Interviewer: What surface does the binder cover on the head-tail joining protein from Candidatus Desulfatibia profunda? These are the sequences.

Target: MTFSSQLTTDLAVFFNTDEFAETVIYTATGGIAASITAIVTREGEGQEPYVRGIFTATALVLVKKSEVATPRHGDIYAFDSQTWEHDPGRGVVYEDAQLYEVALRRVD

Starting binder: SSRSAVRVLDRIFRYARKHKGDRKKLLALFAELRDLVRDPEIDPPLRRLARHVVDRGDSLTADEMVVHFQLLAAIGRKQQ

Predicted complex (target, then binder):
């Protein structure tokens, strides 16, 4: 992985927990809980009650590959005093050399 | 409005993703981003980040530009 010093410096700016990012507890499938820093976008409830599917909240998390190396079904994220799972249908919605964006759904 | 800024940032990122590796096309997006920085309706923390990215400008590689645009789009959506 090629990683420029400017991008490294700027990741710290973007993942600033005082303004944009939040501490999230990430548990990889079969792994242990770890504290990570994520940019969380809360999407709200996904579908109407009368439609086959999920009547639960969804979210997106933008995470650093240094903290979430292999996102997959079974991964758990804890924030808002709730448990969120790697969405089996949507999953990873964006990837580059440094980042993943992962779709989540609330487990309750 | 912040909705307007979010749509602009999403469009910038989608264009950047589509033309990943095309440095000339990616550099052209900074003009649009500079216009966004001047929008009086933009949320101040988002304006500061957008200005930071504008100031990096052509010092970034094409790959770095795409990552910066993704981060701005994600933060814009979060602030909405």
């Amino acid at each position: 992985m090629t990683f420029s010093s400017q991008l490294t410096t700027d990741l710290a700016v973007f993942f600033n927990t005082d303004e944009f990012a939040e501490t999230v507890i990430y548990t990889a499938t079969g792994g242990i809980a770890a504290s990570i820093t994520a940019i969380v976008t809360r999407e709200g409830e996904g579908q109407e009650p009368y439609v086959r599917g999920i009547f639960t909240a969804t979210a997106l998390v933008l995470v650093k590959k240094s903290e979430v190396a292999t996102p997959r079904h079974g991964d758990i994220y804890a924030f808002d005093s709730q448990t969120w799972e790697h969405d089996p249908g949507r999953g990873v919605v964006y990837e580059d050399a440094q980042l993943y964006e992962v779709a989540l759904r609330r487990v309750d | 409005s912040s909705r307007s800024a979010v749509r602009v940032l999403d469009r910038i990122f989608r264009y950047a993703r589509k033309h990943k590796g095309d440095r000339k096309k990616l550099l052209a997006l900074f003009a649009e981003l500079r216009d966004l920085v001047r929008d009086p309706e933009i949320d101040p923390p988002l304006r500061r980040l957008a200005r930071h990215v504008v100031d990096r400008g052509d010092s970034l590689t094409a790959d770095e530009m795409v990552v910066h645009f993704q981060l701005l789009a994600a933060i814009g959506r979060k602030q909405q």

Designer: Mainly through helices 3 and 4, it covers a hydrophobic patch around the target's Phe14, Phe15, Phe20 and Leu99, bordered by acidic Asp10, Glu19, Glu22, Asp96 and Glu101. Every structure and effect on binding here is a model's prediction, not a measurement.

Interviewer: How do L49A in helix 3 and V67R, L71R and K78R in helix 4 fare?

Designer: They are predicted to destabilize the complex severely. No reliable pose emerges. Binder Leu49, Val67 and Leu71 originally meet hydrophobic target residues, including Phe14 and Leu99, so lost packing and buried charge are plausible causes.

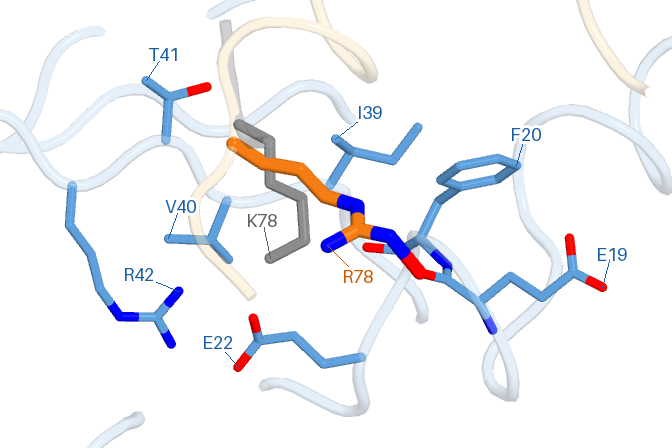
K78R near target Phe20 and Glu22, with the old side chain gray, the new one orange and target residues blue. Each close-up shows one of several predicted models, with close polar atoms joined by dashes; a bond that most other predictions lack is treated as absent in the text.

Interviewer: What about Q70R, L71M, R77L and K78R, all in helix 4?

Designer: The set is predicted to be neutral. Binder Arg70 turns a hydrogen bond with target Glu101 into a salt bridge, perhaps offsetting the one lost at position 77. Met71 keeps the hydrophobic contacts, while Arg78 stays against target Phe20 but gives up Glu22. The starting design remains the best design so far.

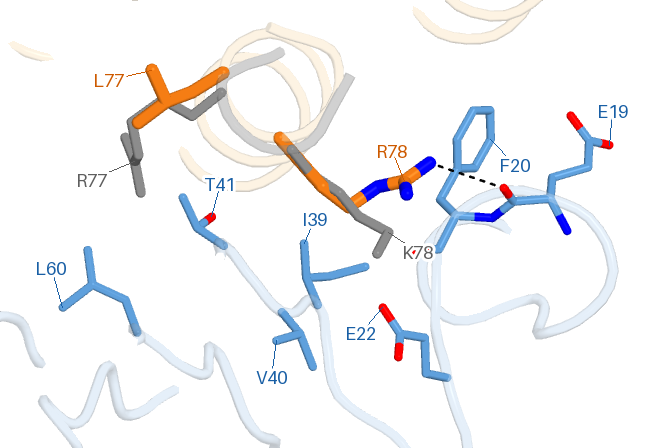
K78R and R77L near target Phe20, Glu22 and Thr41.

Interviewer: And L46F in helix 3, with V67T and Q79L in helix 4?

Designer: This step comes out ahead in the prediction and is kept. Threonine resembles valine in shape, but its hydroxyl lets binder position 67 hydrogen-bond to target Asp96 and Gln98 while still touching Leu99. Binder Leu79 rests on target Phe20, which glutamine only grazed, and Phe46 now brushes that ring. Any of these could contribute.

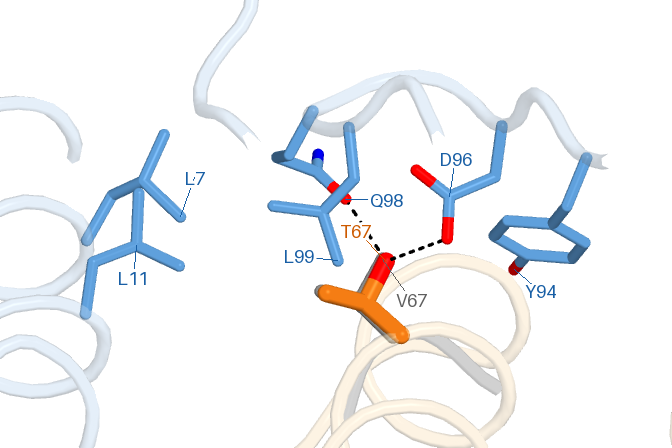
V67T beside target Asp96, Gln98 and Leu99.

Interviewer: What follows from F46N, L72Q and, in the loop before helix 4, L60V?

Designer: They are strongly disfavored by the calculation. The model cannot place the binder with confidence. Polar side chains replace the binder's Leu72 and Phe46, which lay by target Phe14 and Phe20 and probably suit those rings better. Binder Leu60 hardly reached the target.

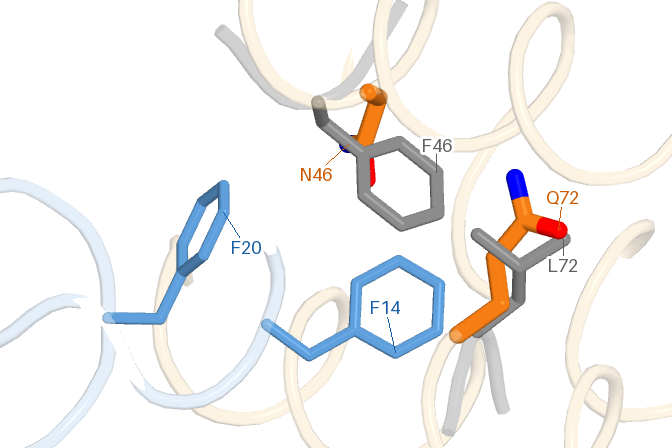
L72Q and F46N near target Phe14 and Phe20.

Interviewer: How does L49K with I75V compare?

Designer: The pair is predicted to stabilize the complex, and both carry forward. Like the leucine, binder Lys49 lies against target Phe14 and Phe20, but its amine adds a salt bridge to Glu19 and a hydrogen bond to the Val13 backbone. That seems apt where a hydrophobic patch meets an acidic rim. In helix 4, the smaller Val75 still reaches target Phe20 and Ile39.

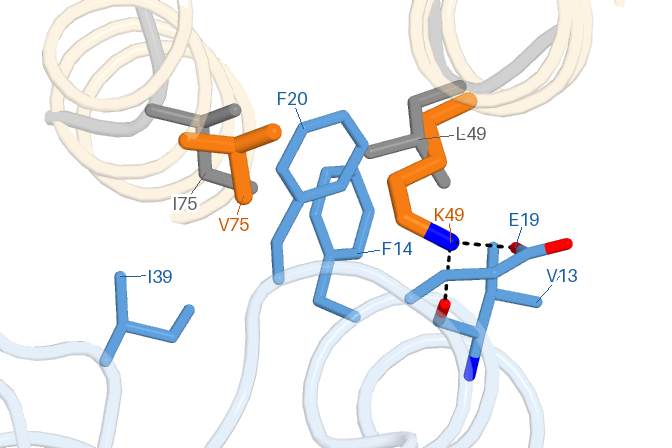
L49K and I75V among target Val13, Phe14, Glu19, Phe20 and Ile39.

Interviewer: What happens with H68Y and Q70A in helix 4?

Designer: They score level with the best design so far and are not adopted. Binder Tyr68 keeps histidine's hydrogen bond to target Asp10 and extends onto Leu7 and Phe14. Ala70 retains target Tyr94 but loses Leu62 and the hydrogen bond to Glu101, so gain and loss may cancel.

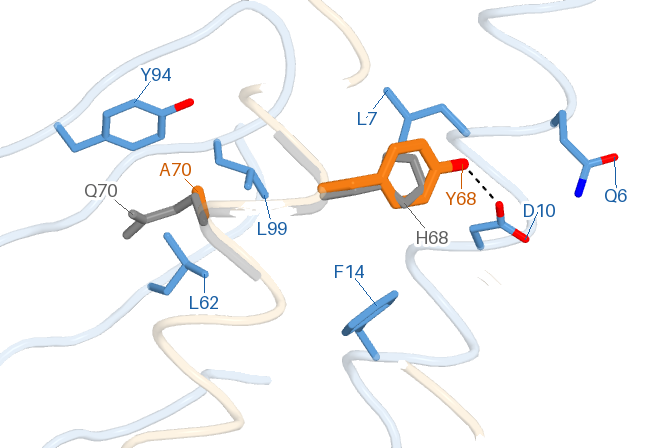
H68Y and Q70A near target Leu7, Asp10, Phe14 and Tyr94.

Interviewer: Suppose H68Y comes with V75I and, in helix 2, L27M?

Designer: That is predicted to be deleterious. Binder position 27 has no lasting target contact either way. Tyr68 packs as in the previous step and Ile75 adds target Phe14, but binder Phe46 leaves target Phe20 and Lys49 loses its backbone hydrogen bond.

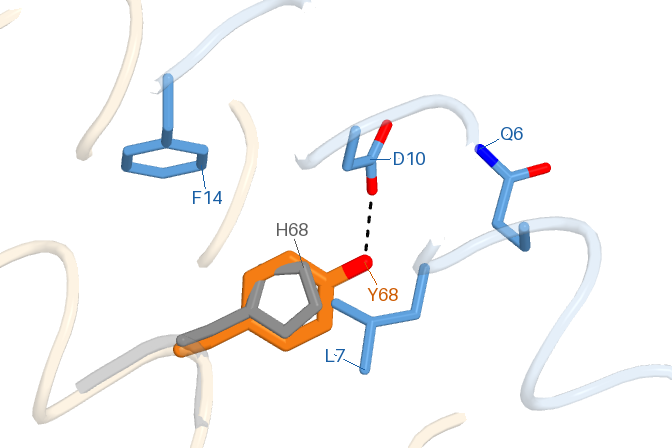
H68Y beside target Leu7, Asp10 and Phe14.

Interviewer: What of D43Y, in the loop before helix 3, with F46Y and K78V?

Designer: The design scores below the best design so far. Both tyrosines touch target Phe20, as does binder Val78. However, valine cannot reproduce lysine's salt bridge to target Glu22 or its hydrogen bond to the Val40 backbone, a possible source of the loss.

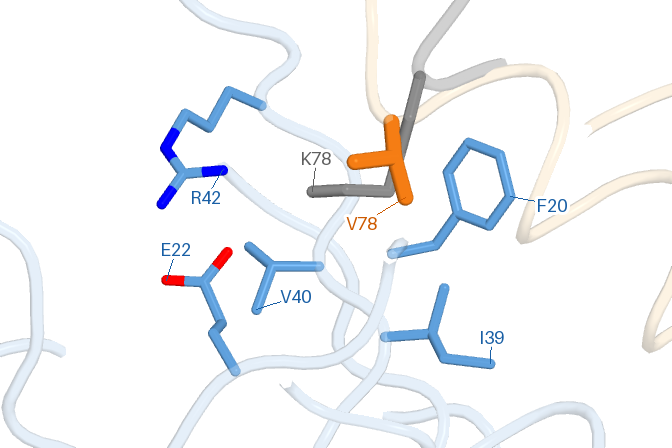
K78V near target Phe20, Glu22 and Val40.

Interviewer: And H68Y with V75I alone?

Designer: The pair comes out behind in the prediction, so L27M is not needed for a drop. Binder Phe46 again parts from target Phe20, and Leu49's replacement, Lys49, gains contact with target Val13 while His52 loses it. The bulkier Ile75 may displace helix 3 when combined with Tyr68, though neither substitution is tested singly.

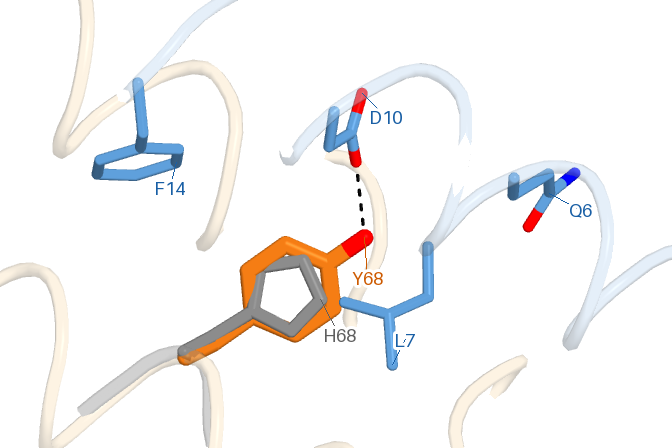
H68Y with target Gln6, Leu7, Asp10 and Phe14.

Interviewer: How about P45I and R56N in helix 3, plus L71M and R77Q?

Designer: They score far below the best design so far. Binder Asn56 and Gln77 lack arginine's charge, so salt bridges to target Asp10 and Glu101 vanish, which probably hurts. Ile45 keeps proline's contacts. Met71 trades target Phe15 for Leu11, but it also appeared in a neutral step.

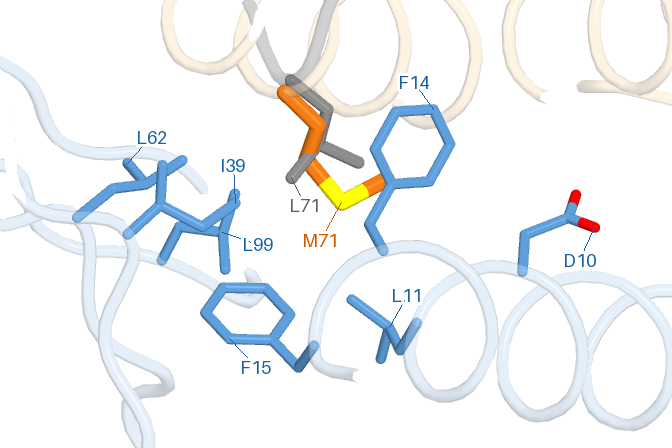
L71M among target Leu11, Phe14, Phe15 and Leu99.

Interviewer: What do D43I and T67V do?

Designer: They are disfavored by the calculation. Binder Ile43 gains packing against target Phe20, while Val67 still touches Asp96 and Leu99 but cannot hydrogen-bond to the aspartate. This fits a preference for a hydroxyl there, although D43I could share the blame.

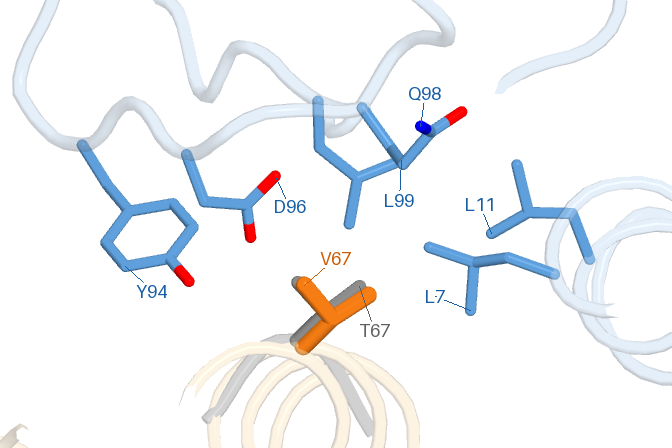
T67V beside target Asp96 and Leu99.

Interviewer: And P45R and H52L in helix 3, together with H68Y and Q70A?

Designer: This step is predicted to be beneficial, and all four are kept. H68Y and Q70A were neutral as a pair, which points to P45R, H52L or their interplay with that pair. Binder Arg45 covers target Glu19 and Phe20 as proline did, bringing positive charge near the acid without a salt bridge. Leu52 stays against target Asp10 and Val13 but loses histidine's hydrogen bond. The contacts do not clearly explain the gain.

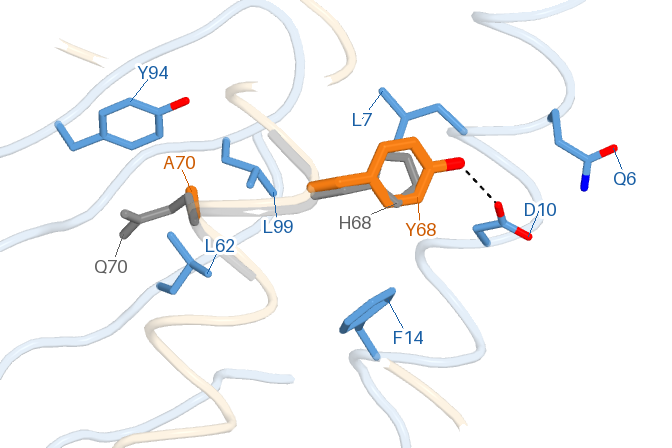
H68Y and Q70A with target Asp10, Phe14, Leu62 and Tyr94.

Interviewer: Where do R56F, L71K and L72M lead?

Designer: They come out far behind in the prediction. No dependable pose remains. Binder Leu71 sat among target Leu11, Phe14, Phe15 and Leu99, probably a poor home for charge, and R56F removes the means of pairing with target Asp10. Met72 is a milder change beside target Phe14.

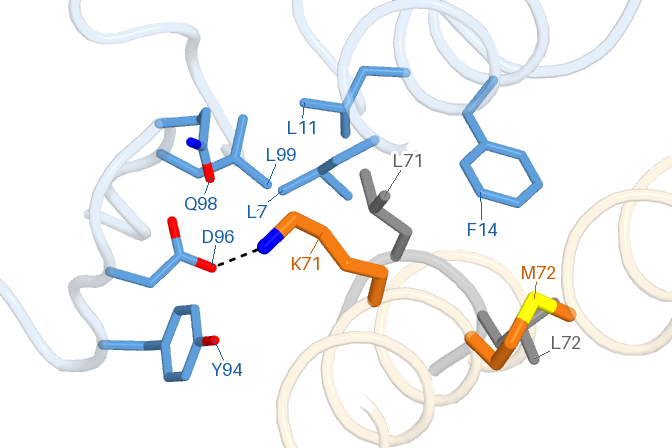
L71K and L72M near target Leu11, Phe14 and Leu99.

Interviewer: How is L52F with K78E judged?

Designer: It is predicted to destabilize the complex. Binder Phe52 touches the same target residues as leucine, Asp10 and Val13. Glu78 loses the hydrogen bond to target Val40 and faces Glu22 with a like charge, so repulsion is a reasonable suspect.

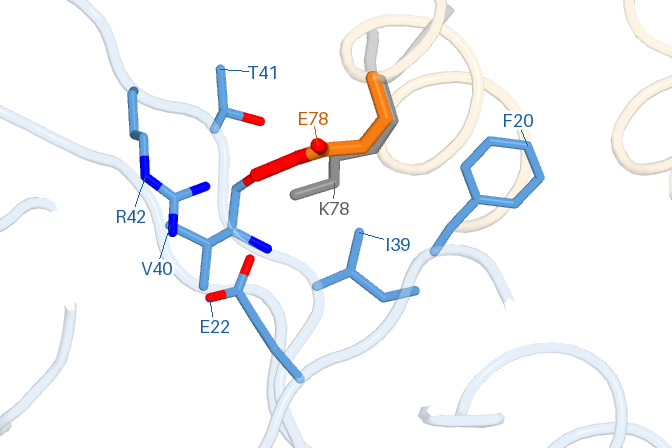
K78E near target Glu22, Val40 and Arg42.

Interviewer: What about R17P in helix 1, with L52A, E64Q and T67S?

Designer: The calculation heavily disfavors them. Binder Pro17 loses arginine's contacts with target Val93 and Tyr94 and may distort its helix. Ala52 no longer holds the target, and Gln64, in helix 4, drops the hydrogen bond to the target's Ser4 backbone. Ser67 still bonds to target Asp96 but loses its packing, suggesting that threonine's methyl matters too.

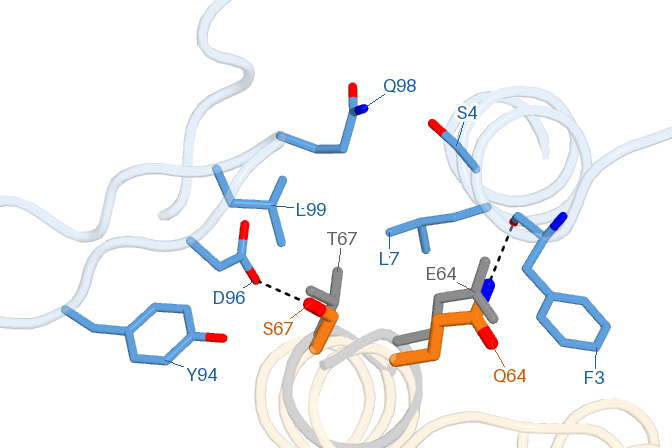
T67S and E64Q near target Ser4, Asp96 and Leu99.

Interviewer: And R45Y, L60W, R77Y and K78N?

Designer: They are predicted to be highly deleterious. The binder has no trustworthy placement. Three positive charges go, including the partners of target Glu101 and Glu22, and a bulky tryptophan enters a loop that only skimmed target Phe3. These effects cannot be separated.

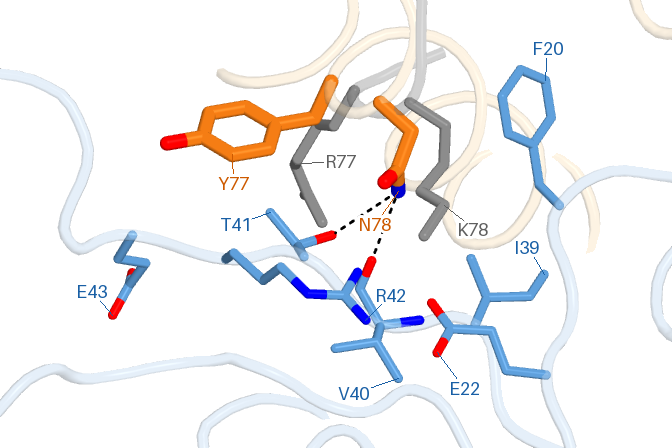
K78N and R77Y near target Phe20, Glu22 and Thr41.

Interviewer: Which design is best overall?

Designer: The one carrying P45R, L46F, L49K, H52L, V67T, H68Y, Q70A, I75V and Q79L. It scores far above the start, with a confidently predicted interface.

Final binder: SSRSAVRVLDRIFRYARKHKGDRKKLLALFAELRDLVRDPEIDPRFRRKARLVVDRGDSLTADEMVTYFALLAAVGRKLQ

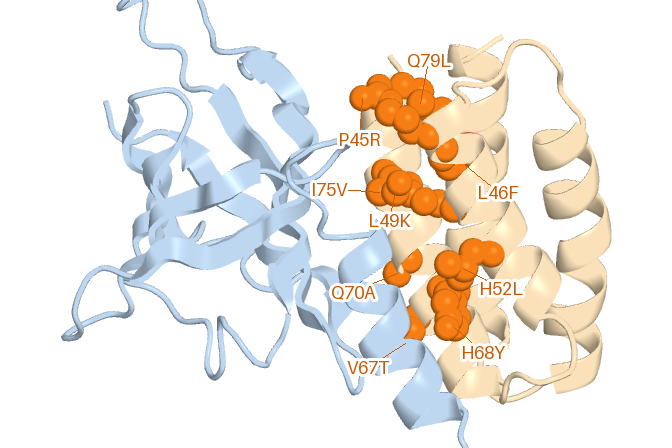
The final complex, with the target pale blue, the binder pale orange and side chains that differ from the start as orange spheres.

Interviewer: So what does this target want from a binder?

Designer: The predictions favor a hydrophobic center, with binder Leu71, Leu72 and Val75 over the target's Phe14 patch, Phe46 and Leu79 on Phe20, and Leu52 on Val13. At the edges, they favor side chains that both pack and make polar contacts: binder Lys49 toward target Glu19, Thr67 toward Asp96 and, in this combination, Tyr68 toward Asp10. Around the rim, binder Arg48, Arg56, Arg77 and Lys78 supply positive charge for target Glu19, Asp10, Glu101 and Glu22.

Since the substitutions come in groups, the warnings are inferences. The predictions argue against charge at binder position 71, polar residues at 72, an acid at 78, isoleucine at 75 alongside Tyr68, and removing several of the rim's positive charges at once.